The starting design is an antibody Fv modelled against an immunoglobulin V-set domain-containing protein from turtles (Testudinoidea). All structures and binding outcomes here are computational estimates, and none has been measured.

Target: MAQSQPQEWGLAMGRAMELSGILGGSVTFPLEIPAAEQFEIAAWTVNTNSLVTVTPGKPPNVVLIDKKNYHGRLRILDESYSLQITHLRMEDTGQYRADVNTDKGSVTKRFTLRVYSKSALTQQGALLYPMSPFCTSL

Starting design: VH: QVQLVESGGGLVKPGGSLRLSCVSSGFKFRTYHMSWVRQAPGGGLEWVANIFYNGNQIYYVDSVKGRFTSSRDNTKNSLFLQLNSLRAEDTGIYYCTRINNGLDNWGQGTLVTVSS VL: DVVLTQSPLSLPVILGQPASISCRSSQSLQNGYGNNYLNWFQQRPGQSPRRLIYKASNRDSGVPERFSGSGSGTDFTLEISRVEAEDVGIYYCMQDLENLYTFGQGTKVEIK

A model of the two together, with the target as the first chain:
């Protein structure tokens, strides 16, 4: 059992969003594009490796870059363009980044994902999304 | 609508250089990865290079690595391919193509002839 | 490298009859969720290639319904249900699962 501390005052908006996942489960990285902005492209990276790039479409237009480490486990949610990883592995723990362009400019969104065994995560709500029928599979 | 127009082909001796250009219109060029494909005379298609939407990653077929360099200028909707140390087997029509679930749009091509 | 092998390389056809072109991949082109990264292109004489099919079975915009793609994994087929005179040309399959794209050798379709 781990004691958590409140985040310190002064952590900046736009720093990494903390995400937790259960081994074998799923996690969604919310892109959260403002309704007033027109989404143009998102480029997803973990640590130093490019994963996928996404442009608007129904279904979204995706170019898969990492074909070895995440083969078959990456999804793009059709409505939000958010990234989802399924069948989580301990190795998926890492620093994720979305470089997002809209008609209003560019923004980088950062996420820290930690993957836990089931017992280590039971007291914390993991950000888990069910498999959506509106996802574009990669 | 989507238009891709290649230029810069010509006749050059082995060991020479050419710079190919592709000017695009009808789409937001800056958000699309782009590709170069070539076709030898009377021959099939060969993929040459892919370049990311922002120009930060570029992939080449092995036969051109170290000799060809792709680049782009998103402010001018332009894609480039610098061809150096040209060989006879580089002769062909070079196509600029747009990556969108594969190669969805192709230019008319520009002819490169490498001959003594 | 992913090698694509087309069959036949030359295909004489009869107007109004069906025609079929095969593409076999040395590796699976399927990503595990049903997407197959296999494309078909048509190149009419004197013209640039034109995309017909993407992701094995999706017909591109403006492509006549007589063209259809099928297959999964390593074996793919392009079918023309009723050949028309404008269908003469060379047809190529291409894989875009890998970062390094590869094409089949082409199949020349000509009227008998």

Residues are numbered sequentially along each chain. Heavy-chain Lys28 and Arg30 form salt bridges with target Glu40, while His33, Phe52 and Tyr53 lie across the target's strands. Light-chain Tyr33 rests against target Gly72 and Arg75, and Leu97 makes a backbone hydrogen bond with target Lys67.

## Design 1

How does affinity change with light-chain Glu98→Arg?

Prediction: It falls sharply.

Glu98, in CDR-L3, only grazes target Lys67, yet the arginine variant has no reliable pose. Placing a positive charge near target Lys67 and Lys68 probably causes repulsion.

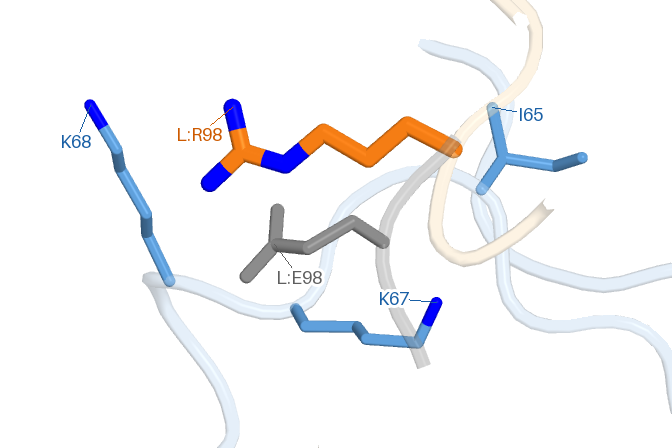
Light-chain Glu98→Arg beside target Ile65, Lys67 and Lys68, with the old side chain gray, the new one orange and the target's residues blue. Throughout, dashed lines are the polar contacts of just the one model drawn; only those that persist from model to model count as bonds in the text.

## Design 2

If the budget covers only improvements, does light-chain Asn31→Arg qualify?

Prediction: It doesn't; binding goes down.

Asn31, in CDR-L1, brushes target His71. With arginine, the complex cannot be placed with confidence. A long, positive side chain may be unwelcome near these already basic target loops.

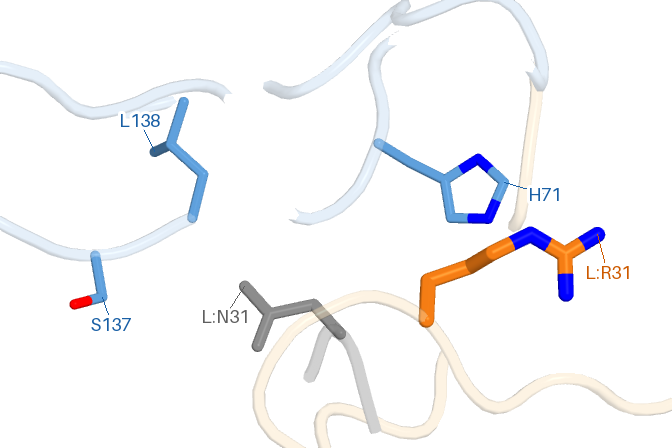
Light-chain Asn31→Arg with target His71, Ser137 and Leu138.

## Design 3

Which way does affinity move with light-chain Gly32→Met?

Prediction: Steeply downward.

Gly32 makes only glancing contact with target His71, and methionine leaves the binding arrangement uncertain. This spot in CDR-L1 may lack room for a side chain, or may need glycine's backbone flexibility.

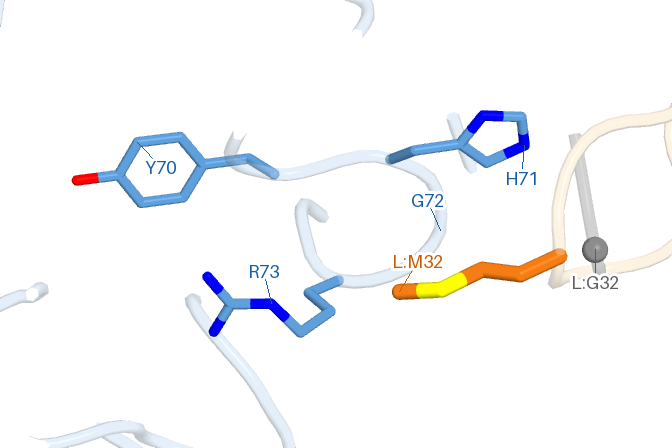
Light-chain Gly32→Met laid onto the earlier pose, with target Tyr70, His71, Gly72 and Arg73.

## Design 4

What happens to affinity with light-chain Leu97→Phe?

Prediction: It rises, and this design becomes the current lead.

Leu97 engages target Lys67 through a backbone hydrogen bond. Phenylalanine instead packs against both Lys67 and Lys68. Lysine has a long hydrocarbon stem beneath its charge, which likely makes a good surface for an aromatic ring.

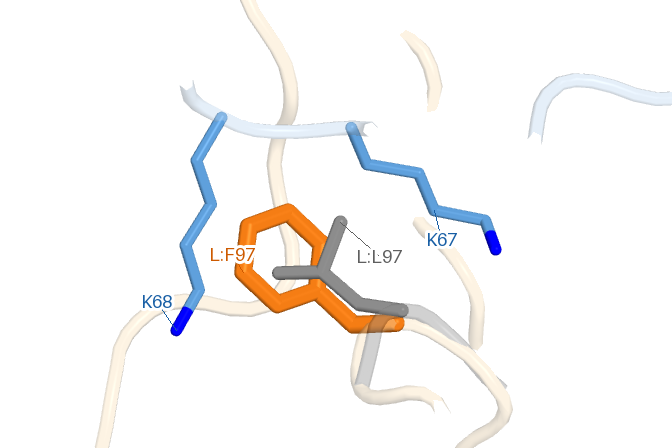
Light-chain Leu97→Phe with target Lys67 and Lys68, the old binder laid onto the new pose.

## Design 5

Does light-chain Tyr33→Phe earn a place as an improvement?

Prediction: No; binding weakens.

In the current lead, Tyr33 sits against target Leu64 and Gly72 and hydrogen-bonds to the backbone of Leu74. Phenylalanine lies against Leu74 and Arg75 without that bond, suggesting that the hydroxyl anchors the ring.

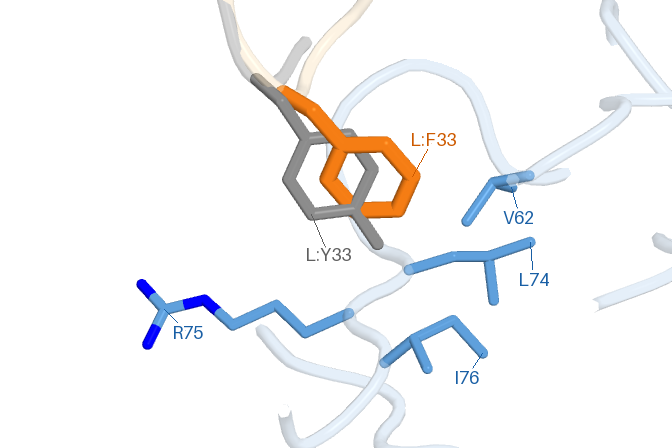
Light-chain Tyr33→Phe with target Val62, Leu74, Arg75 and Ile76, the old binder laid onto the new pose.

## Design 6

In which direction does heavy-chain Asn100→Gly take affinity?

Prediction: Upward, so Gly100 joins Phe97 in the current lead.

Asn100, in CDR-H3, hydrogen-bonds to target Asn61 in the starting design but by now hardly reaches it. Glycine just skims target Val63. These contacts don't explain the gain, though the loop may settle more easily without the side chain.

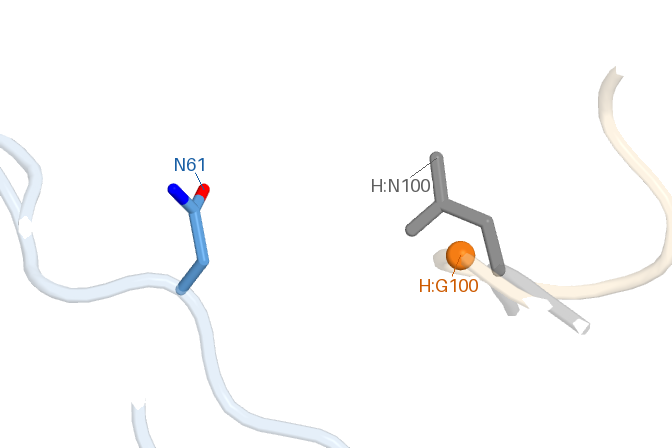
Heavy-chain Asn100→Gly near target Asn61.

## Design 7

How does affinity respond to heavy-chain His33→Arg?

Prediction: It drops a long way.

His33, in CDR-H1, hydrogen-bonds to target Thr53 and nestles against Thr53 and Val63. Arginine gives this up for faint contact with Val63 and Ile65. A compact polar ring seems to fit this uncharged patch better than a long, charged chain.

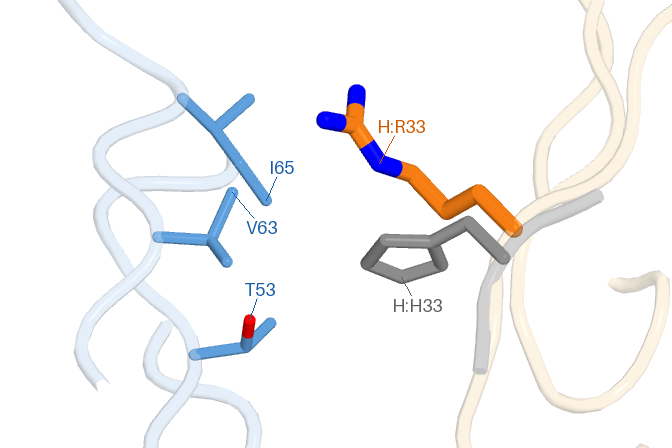
Heavy-chain His33→Arg with target Thr53, Val63 and Ile65.

## Design 8

With funds only for better binders, does heavy-chain Arg30→Gly make the cut?

Prediction: It doesn't; binding is much weaker.

Arg30's salt bridge to target Glu40 disappears, and glycine makes no lasting contact. The pose also shifts: light-chain Tyr37 and Asp96 lose their hold on target Lys67, and Phe97 leaves Lys68. The salt bridge appears to help orient the whole Fv.

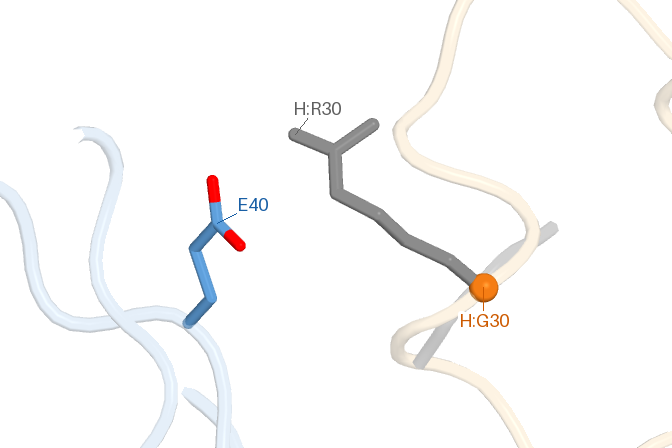
Heavy-chain Arg30→Gly beside target Glu40.

## Design 9

Where does affinity go with heavy-chain Phe52→Tyr?

Prediction: Far downward.

Phe52, in CDR-H2, packs against target Ser50 and Ile65, whereas tyrosine keeps only Ile65. Light-chain Phe97 gains a backbone hydrogen bond with target Lys67, but that does not compensate. The added hydroxyl may be hard to accommodate here.

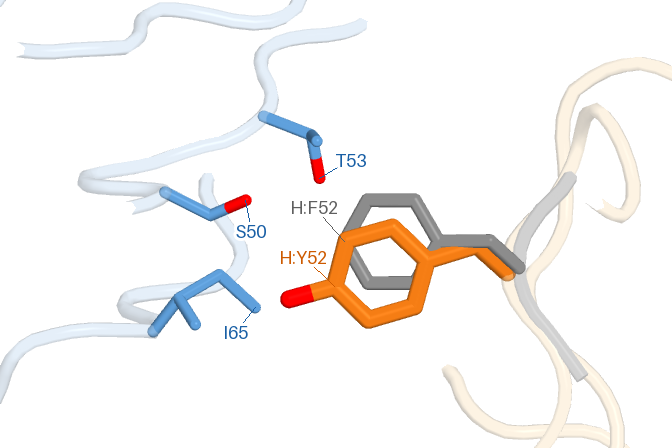
Heavy-chain Phe52→Tyr with target Ser50, Thr53 and Ile65.

## Design 10

What does light-chain Tyr37→Asp do to affinity?

Prediction: It holds about steady, and the current lead keeps Tyr37.

The CDR-L1 tyrosine leans on target Lys67, while aspartate forms a salt bridge with the same residue. Ring packing and charge pairing appear to be a roughly even trade.

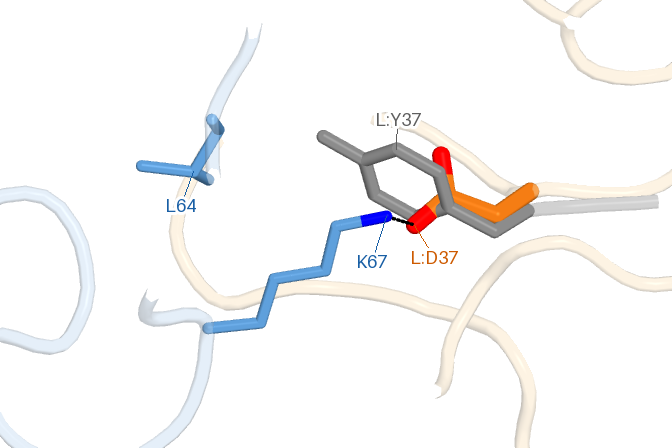
Light-chain Tyr37→Asp with target Leu64 and Lys67.

## Design 11

Does heavy-chain Phe52→His qualify as an upgrade?

Prediction: No; binding goes down substantially.

Histidine keeps phenylalanine's contact with target Ile65 and swaps packing on Ser50 for a hydrogen bond. Meanwhile, heavy-chain Gln57 loses its own bond to Ser50. Together with the tyrosine result, this suggests that position 52 prefers a nonpolar ring.

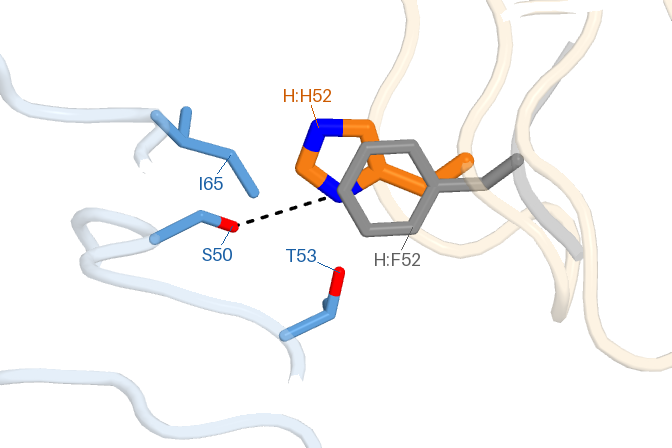
Heavy-chain Phe52→His with target Ser50, Thr53 and Ile65.

## Design 12

Which way does heavy-chain Tyr53→Arg push affinity?

Prediction: Strongly downward.

Tyr53, in CDR-H2, covers target Ile41 and Ala43, and no dependable pose emerges with arginine. Those hydrophobic strand residues probably favor a flat ring over a flexible, charged side chain.

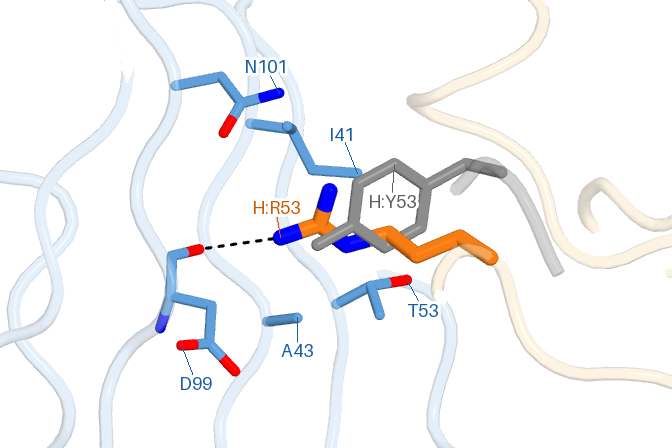
Heavy-chain Tyr53→Arg with target Ile41, Ala43, Thr53, Asp99 and Asn101.

## Design 13

How is affinity affected by light-chain Asn31→Asp?

Prediction: It rises, and Asp31 is carried into the current lead.

Both side chains only brush target Leu64 and Lys67, though light-chain Phe97 picks up a backbone hydrogen bond with Lys67. Direct contacts explain little. Longer-range attraction to the basic target loops would fit both this gain and arginine's loss at the same position.

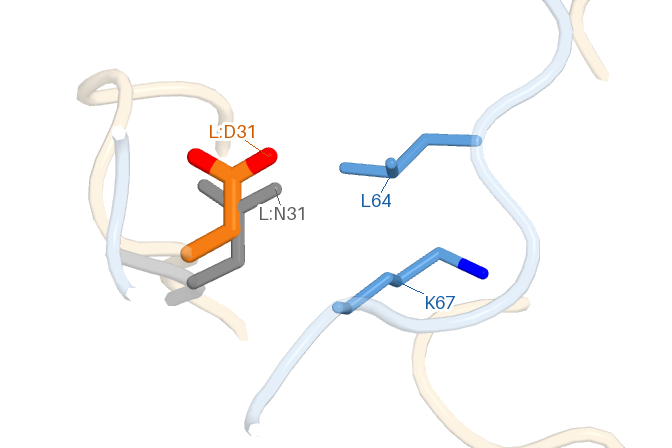
Light-chain Asn31→Asp with target Leu64 and Lys67.

## Design 14

If only gains are worth paying for, does light-chain Gly32→Glu qualify?

Prediction: It doesn't; binding falls steeply.

Gly32 lightly touches target Lys67, His71 and Gly72. Glutamate packs against His71 and hydrogen-bonds to the backbone of His71 and Gly72, but light-chain Tyr33 loses its packing on target Leu74. As with methionine, adding a side chain seems to disturb the loop's fit.

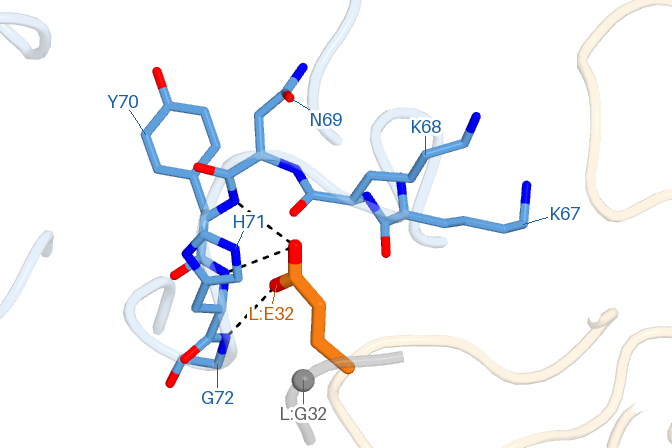
Light-chain Gly32→Glu beside the target stretch from Lys67 to Gly72.

## What this target wants

The best design combines light-chain Leu97→Phe, heavy-chain Asn100→Gly and light-chain Asn31→Asp. It has a confidently modelled interface and is predicted to bind far better than the starting design.

Final design: VH: QVQLVESGGGLVKPGGSLRLSCVSSGFKFRTYHMSWVRQAPGGGLEWVANIFYNGNQIYYVDSVKGRFTSSRDNTKNSLFLQLNSLRAEDTGIYYCTRIGNGLDNWGQGTLVTVSS VL: DVVLTQSPLSLPVILGQPASISCRSSQSLQDGYGNNYLNWFQQRPGQSPRRLIYKASNRDSGVPERFSGSGSGTDFTLEISRVEAEDVGIYYCMQDFENLYTFGQGTKVEIK

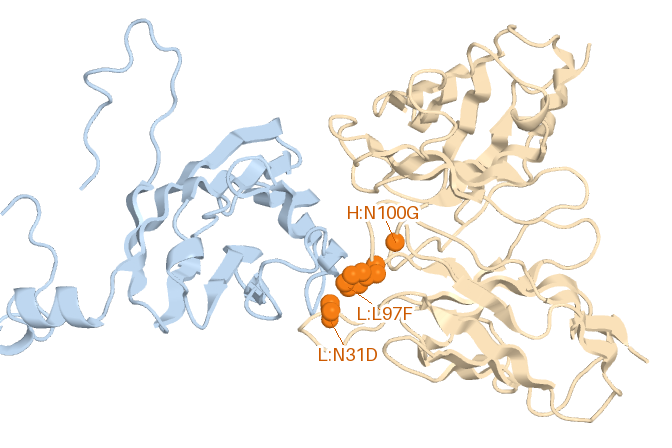
The whole final complex, with the target pale blue, the binder pale orange and side chains that differ from the start as orange spheres.

On the heavy chain, the predictions favor positive Arg30 opposite target Glu40, compact His33 bonded to Thr53, nonpolar Phe52 against Ser50 and Ile65, and aromatic Tyr53 over Ile41 and Ala43. Position 100 does better with glycine than asparagine.

On the light chain, they favor aromatic Phe97 against target Lys67 and Lys68, with acidic residues nearby: Asp31, and Glu98, which pairs with Lys68 in the final model. Tyr33 benefits from a hydroxyl that reaches the target's Leu74 backbone, while position 37 accepts either tyrosine or aspartate.

The predictions argue against arginine near the target's basic loops or in place of the heavy-chain rings, against more polar rings at heavy-chain 52, and against replacing light-chain Gly32, even when the replacement makes new hydrogen bonds.